The target was an antitoxin of the YwqK family, from a Bacteroidota toxin-antitoxin system; the sequence shown may be one domain of it.

Target sequence: MLKRMLYLSLMIVFTFNSLSAQKNEVEYKRLTEREKGIYYFNESLYSGSCFENYPNGQKGMEGAFKNGKRDGVWTWYYENGAKKRETVYCEGKIQGVSKIWYKNGNERFK

The site was a stretch of strands and loops rich in lysine and arginine. In the starting design, a 70-residue minibinder, the fourth strand paired with the target backbone between Gly96 and Tyr102, while acidic binder loops faced the target's Arg70, Lys84 and Arg85.

Starting design: MPRLVTIDSDGDFDEEEIKEDLESIKNNGYALAYVKDEDGNYYLAKLLKDKDGNSISIKVLKQVDSYEEQ

Modelled complex:
Amino acid sequence: MLKRMLYLSLMIVFTFNSLSAQKNEVEYKRLTEREKGIYYFNESLYSGSCFENYPNGQKGMEGAFKNGKRDGVWTWYYENGAKKRETVYCEGKIQGVSKIWYKNGNERFK
Amino acid sequence: MPRLVTIDSDGDFDEEEIKEDLESIKNNGYALAYVKDEDGNYYLAKLLKDKDGNSISIKVLKQVDSYEEQ
Repeated sequence: MLKRMLYLSLMIVFTFNSLSAQKNEVEYKRLTEREKGIYYFNESLYSGSCFENYPNGQKGMEGAFKNGKRDGVWTWYYENGAKKRETVYCEGKIQGVSKIWYKNGNERFK
Repeated sequence: MPRLVTIDSDGDFDEEEIKEDLESIKNNGYALAYVKDEDGNYYLAKLLKDKDGNSISIKVLKQVDSYEEQ
């Protein structure tokens, strides 16, 4: 009885570790667009998150891919950390509403 | 006839491209535009100014195969 309960506990832990190990993160410049809108990491279609930072260390962009295509919420930032753009992708295509912010206090249209 | 708005890989758009769209938003509440994303997909969309006054919303109506000037 104890060994079977220990075995079930190990199986549960293994399952959790496998799910956690699916979170990949790769810098955007290391991905290759081999076909229109289809991205690879090395020789495989990429699934996982990606990011790009400004030279000052601030986050410039973050998003994710699923089977080589943009998927989920993608966010771009200005160098000061303010949001620049937010777009939702599904299967590599913009879905619904995207939002784009003006940089700080620009009143060009009066 | 809707104008083209291009979004580059840095998530930027050319403010000169949308200058007339901004006037249409002011006068009519929205502008109709073709949008090209950074992967080369084209969409027909409505451009709206958000209530906060600091952002533009792009509401995709449909994807189109290509944009060609008539």

All structures, and all judgments of whether binding rose, fell or held, were computed rather than measured. Each variant was made from the running best and compared with it.

## Variant 1: positions 15 and 43

Glu15Tyr + Tyr43Asp gave a far poorer predicted binder, and the starting design remained the running best. In the binder's third strand, Tyr43 had lain against the target's Lys93 and Ile94 and hydrogen-bonded to the Ile94 backbone. The short, charged aspartate only grazed Ile94. Tyr15, in the first helix, reached the target's Phe109, but this gain probably could not offset the missing ring at 43.

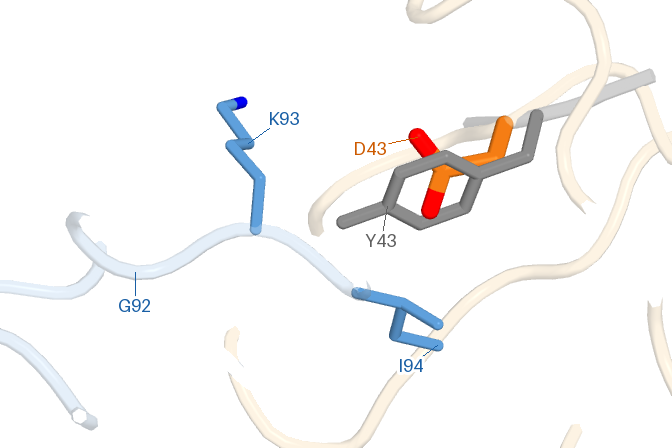
Tyr43Asp beside target Lys93 and Ile94, with the old side chain gray, the new one orange and target residues blue. These views use one predicted model apiece and draw its polar contacts as dashes; a bond that most other predictions lack is treated as absent in the text.

## Variant 2: positions 11, 55 and 63

Gly11Leu + Ser55Glu + Gln63Tyr ranked about level and was not kept. Loop residue Leu11 gained contact with the target's Ile100. In the fourth strand, Glu55 traded the target's Lys99 and Trp101 for Phe109, while Tyr63 still touched Lys93 but lacked the glutamine's hydrogen bond. Gains and losses may have cancelled.

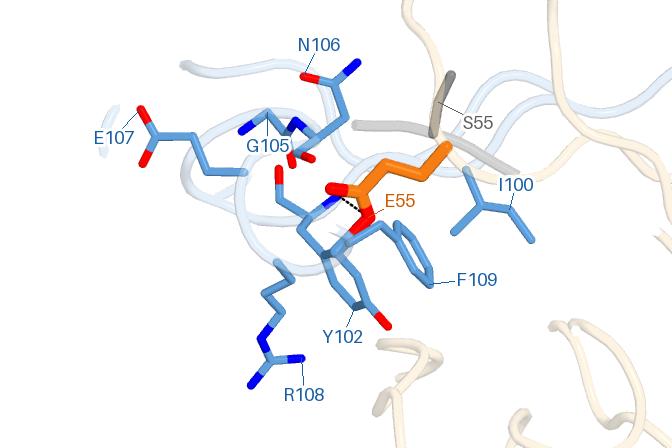
Ser55Glu with target Tyr102, Arg108 and Phe109.

## Variant 3: positions 32 and 41

Leu32Tyr + Asn41Trp came out ahead in the prediction and became the running best. In the third strand, Asn41 had hydrogen-bonded to the backbone of the target's Gly92; tryptophan instead rested against Lys36 and Lys93. A broad ring can cover the hydrocarbon stems of lysines, which may have helped. Position 32, in the second strand, had no lasting target contact before or after, although an indirect contribution remained possible.

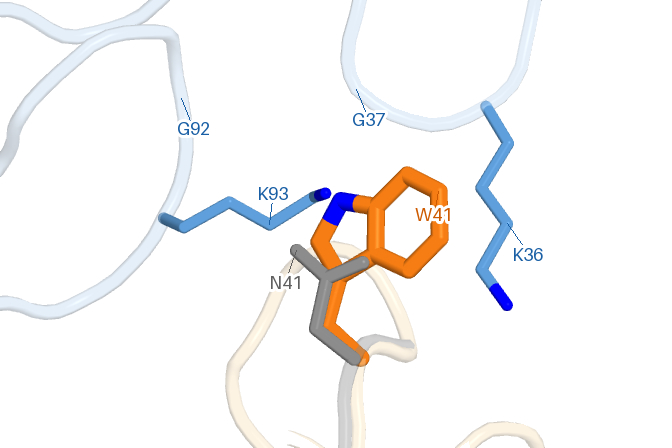
Asn41Trp with target Lys36, Gly92 and Lys93.

## Variant 4: positions 11 and 37

Gly11Trp + Asp37Asn ranked worse and was dropped. Where the loop glycine had hardly met the target, Trp11 touched Arg85, Ile94, Ser98 and Ile100. Asn37, in the second strand, added hydrogen bonds to the target's Arg85 and Tyr89. These richer contacts did not explain the decline; losing a flexible glycine or a negative charge might have carried a cost.

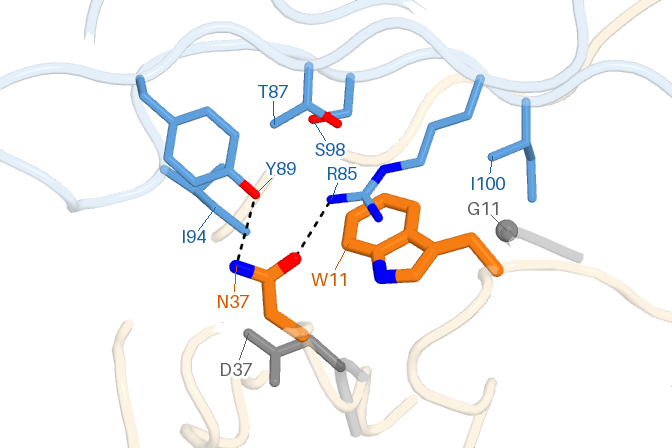
Gly11Trp + Asp37Asn near target Arg85, Tyr89, Ile94 and Ile100, with the old binder laid onto the new pose.

## Variant 5: positions 37 and 43

Asp37Ser + Tyr43Val fell far behind in the prediction and was discarded. The binder could not be placed reliably, so its new contacts were unknown. Asp37 had only brushed the target, whereas Tyr43 had supplied both a ring and a hydrogen bond at the target's Ile94. Valine has neither ring nor hydroxyl. Together with variant 1, this suggested that the tyrosine mattered, though it was never replaced alone.

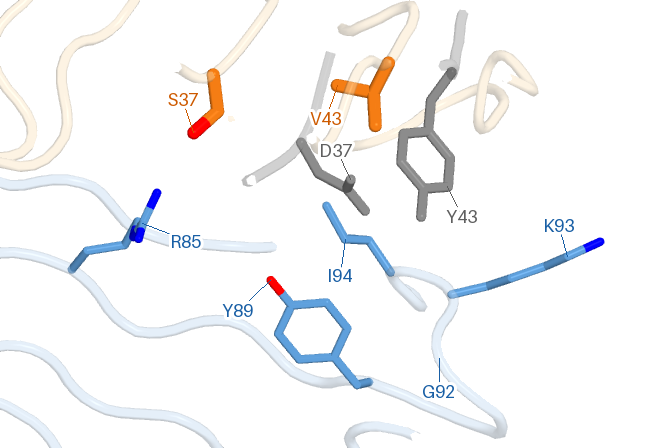
Asp37Ser + Tyr43Val near target Tyr89, Lys93 and Ile94.

## Variant 6: positions 10 and 41

With Asp10Asn + Trp41Asn, the ranking was essentially unchanged, and the running best stood. Loop position 10 stayed at the fringe of the target's Trp76 and Lys84. Asn41 gave up the lysine contacts and recovered its hydrogen bond to the target's Gly92 backbone. Either residue therefore seemed workable at 41, which cautioned against crediting tryptophan alone for variant 3.

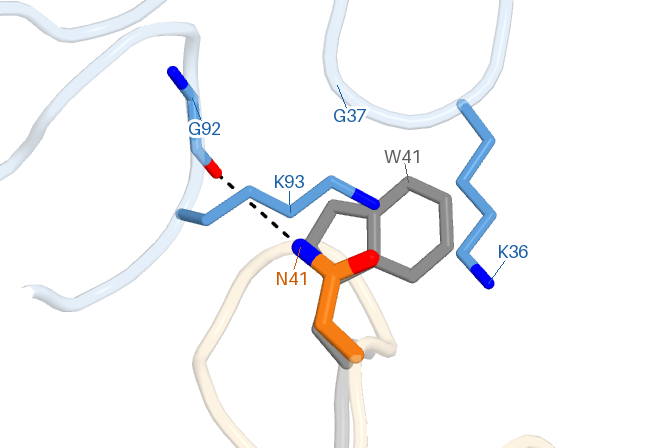
Trp41Asn with target Lys36, Gly92 and Lys93.

## Variant 7: positions 11, 18 and 54

Gly11Ser + Ile18Val + Asn54Leu was a poorer predicted binder and was set aside. Loop residue Leu54 kept the backbone hydrogen bond to the target's Tyr102 and added contact with Arg108. Neither Ser11 nor helix residue Val18 engaged the target steadily, and the binder's Asp12 no longer lay against Lys84. The cause was unclear, but may have involved the binder's own shape.

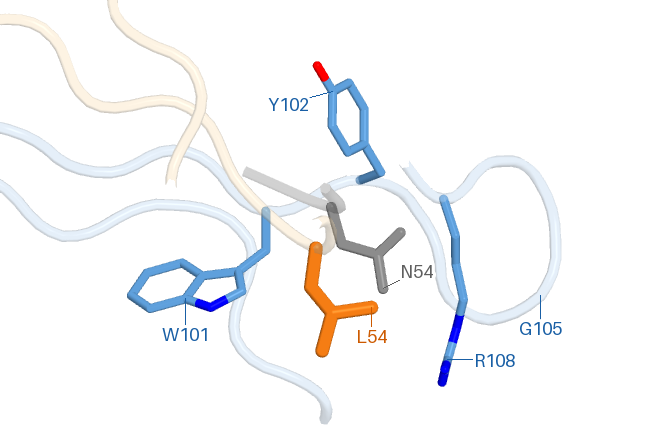
Asn54Leu with target Tyr102 and Arg108.

## Variant 8: positions 22 and 56

Leu22Asn + Ile56Leu came out roughly even in the prediction and was not adopted. In the first helix, the polar Asn22 lost leucine's contact with the target's Tyr102. In the fourth strand, Leu56 shifted its side-chain contact from Tyr102 to Ile100 and retained the backbone bond to Ile100. Preserving both strand pairing and hydrophobic character probably made that swap tolerable.

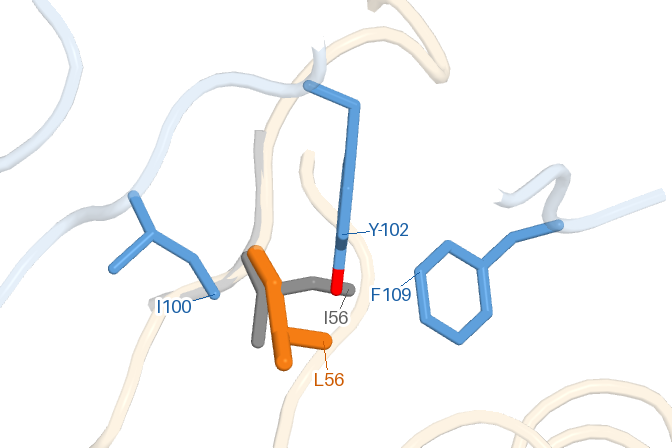
Ile56Leu with target Ile100, Tyr102 and Phe109.

## Variant 9: positions 7 and 45

Ile7Gln + Ala45Val ranked better, and both edits entered the running best. In the first strand, Ile7 had simply leaned on the target's Arg85; glutamine, whose amide oxygen can accept a hydrogen bond from arginine, bonded to it. The binder's Ser9 also gained a backbone hydrogen bond with Trp76. Position 45, in the third strand, stayed clear of the target, so Gln7 was the more visible explanation, though not an isolated one.

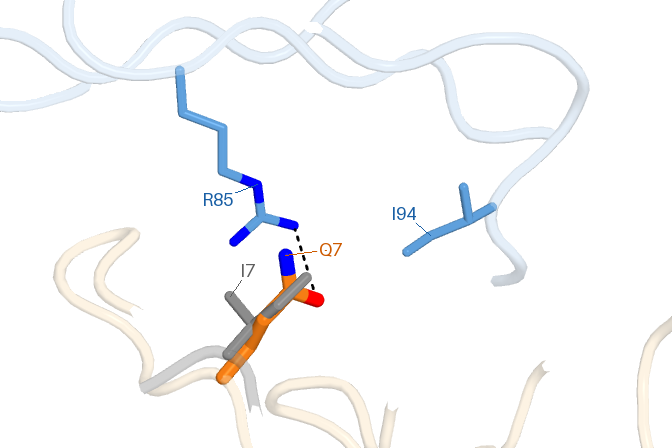
Ile7Gln with target Arg85 and Ile94.

## Variant 10: positions 8 and 13

Asp8Tyr + Phe13Trp ranked far worse, and neither edit was retained. Asp8, in the first strand, had been loosely beside the target's Arg85. Tyr8 instead met Ile100, which loop position 13 touched both before and after. The binder's Gln7 and Ser9 lost their hydrogen bonds to Arg85 and Trp76, suggesting that crowding large rings around Ile100 had displaced this segment.

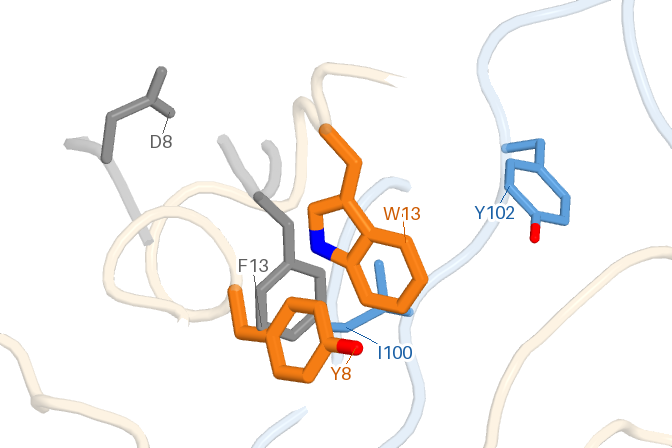
Asp8Tyr + Phe13Trp near target Ile100 and Tyr102, with the old binder laid onto the new pose.

## Variant 11: positions 11, 41 and 60

Gly11Glu + Trp41Asp + Val60Phe was a much poorer predicted binder and went no further. No dependable arrangement of the complex emerged. The edits put charge in place of a loop glycine, removed the ring beside the target's Lys36 and Lys93, and enlarged a fourth-strand residue that had touched Ile94 and paired with Gly96. Any could have been responsible, but adding acids near a basic surface was evidently not enough.

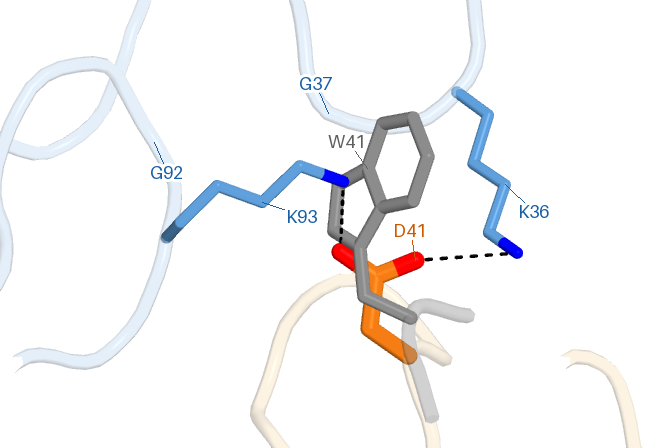
Trp41Asp near target Lys36 and Lys93.

## Variant 12: positions 9, 48 and 54

Ser9Asp + Leu48Val + Asn54Lys came out ahead in the prediction and was carried forward as the running best. Loop residue Asp9 kept the backbone bond to the target's Trp76 and newly touched and hydrogen-bonded to Tyr28; a carboxylate is a good partner for a tyrosine hydroxyl. Lys54 preserved the backbone bond to Tyr102, and third-strand position 48 remained out of contact. The binder's Ile58 also gained contact with Ile100. Asp9 was a plausible contributor, although the edits were not separated.

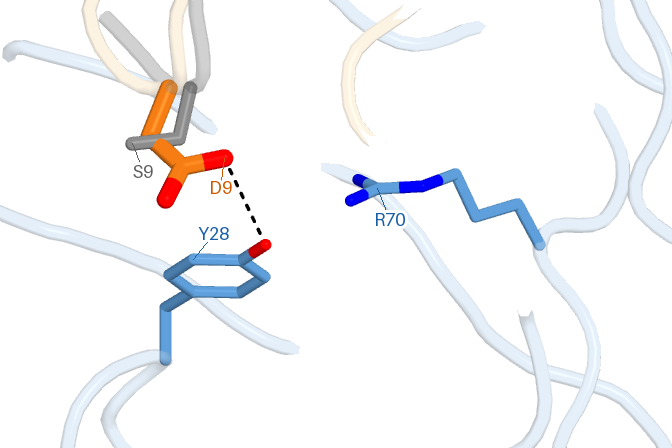
Ser9Asp with target Tyr28 and Arg70.

## Variant 13: positions 7 and 58

Gln7Ile + Ile58Gly ranked worse and was not kept. Ile7 still touched the target's Arg85 but could not hydrogen-bond through its side chain. In the fourth strand, Gly58 kept the backbone bond to Ser98 but lost isoleucine's side-chain contacts with Ser98 and Ile100. The binder's Asp50 also lost its salt bridge to Lys99. Glycine favors strands poorly, so it may have loosened this edge, though either edit could have hurt.

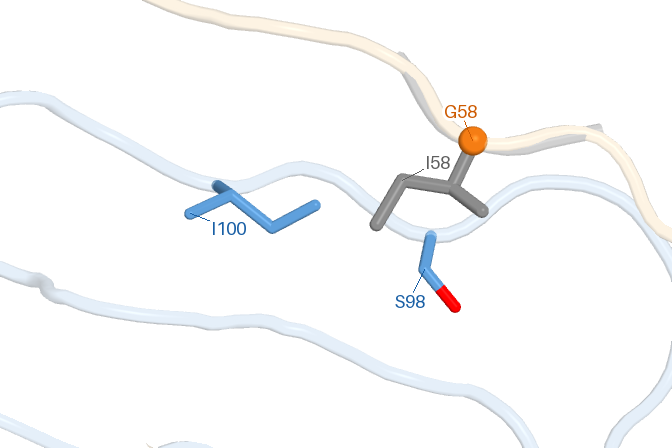
Ile58Gly with target Ser98 and Ile100.

## Variant 14: positions 53 and 58

Gly53Tyr + Ile58Lys came out far behind in the prediction, leaving the running best in place. Loop residue Tyr53 found no steady partner. Lys58 kept isoleucine's contacts with the target's Ser98 and Ile100 but brought a positive charge close to Arg85, and the binder's Asp9 lost its hold on Tyr28 and Trp76. Repulsion was a likely factor; with variant 13, this suggested that 58 suited an uncharged, hydrophobic side chain.

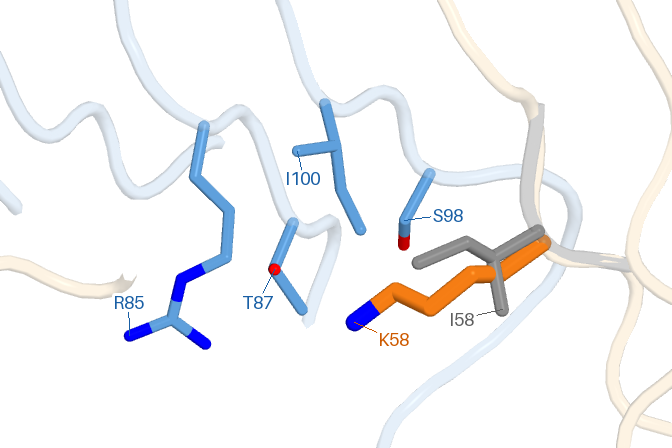
Ile58Lys with target Arg85, Ser98 and Ile100.

## Variant 15: positions 9 and 41

Asp9Ser + Trp41Asn made a far poorer predicted binder and was dropped. Ser9 held neither the target's Tyr28 nor Trp76, and Asn41 only skimmed Lys36, Gly92 and Lys93. Since Asn41 had been tolerated in variant 6, suspicion fell on the loss of Asp9. Here, however, asparagine did not regain its Gly92 bond, so both reversions may have mattered.

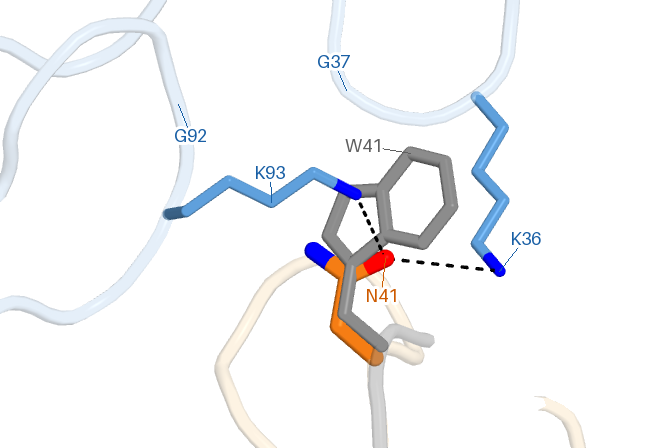
Trp41Asn near target Lys36, Gly92 and Lys93.

## Variant 16: positions 10 and 53

Asp10Ser + Gly53Asn ranked much the same and did not replace the running best. Both positions lay in loops. Ser10 kept the hydrogen bond to the target's Lys84, which used the binder's backbone and so needed no particular side chain. Asn53, like glycine, hardly reached the target's Tyr102.

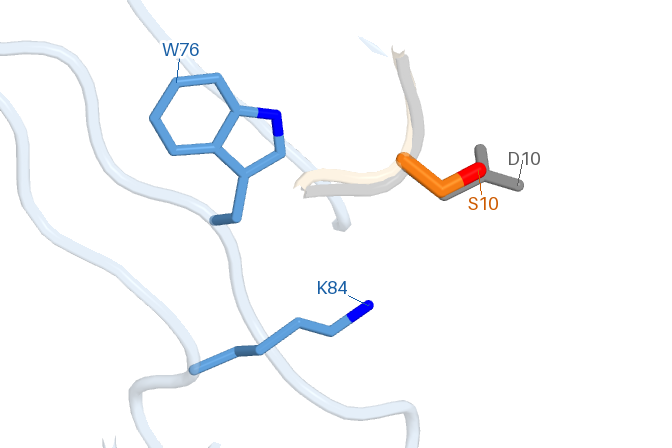
Asp10Ser with target Trp76 and Lys84.

## What the predictions favored

The overall best was variant 12, a far better predicted binder than the starting design, with a confidently modelled interface. It carried Ile7Gln + Ser9Asp + Leu32Tyr + Asn41Trp + Ala45Val + Leu48Val + Asn54Lys.

Final design: MPRLVTQDDDGDFDEEEIKEDLESIKNNGYAYAYVKDEDGWYYLVKLVKDKDGKSISIKVLKQVDSYEEQ

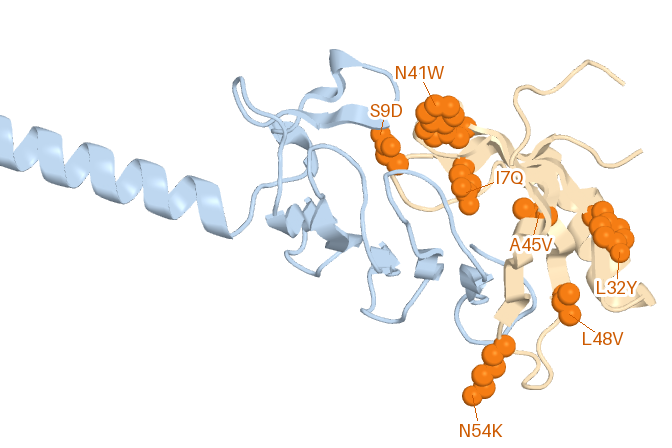
The whole final complex, with the target pale blue, the binder pale orange and side chains that differ from the start as orange spheres.

The predictions favored a binder whose positions 54, 56, 58 and 60 paired with the target backbone, with hydrophobic side chains at 56, 58 and 60 covering the target's Ile100 and Ile94. They favored Tyr43 against Ile94, and hydrogen-bond acceptors at 7 and 9: glutamine for the target's Arg85 and aspartate for Tyr28. Tryptophan at 41 suited the target's Lys36 and Lys93, although asparagine could serve in one setting. The binder's Asp12, Glu38, Asp39 and Asp50, never edited, formed salt bridges to Lys84, Arg85, Arg70 and Lys99, respectively.

The predictions disfavored variants with small replacements for Tyr43, glycine or lysine at 58, or larger rings at 8 and 13 together. No variant replacing Gly11 came out ahead, whereas position 10 tolerated asparagine and serine. Because edits always came in groups, these preferences remained inferences, and extra contacts alone did not ensure a better predicted binder.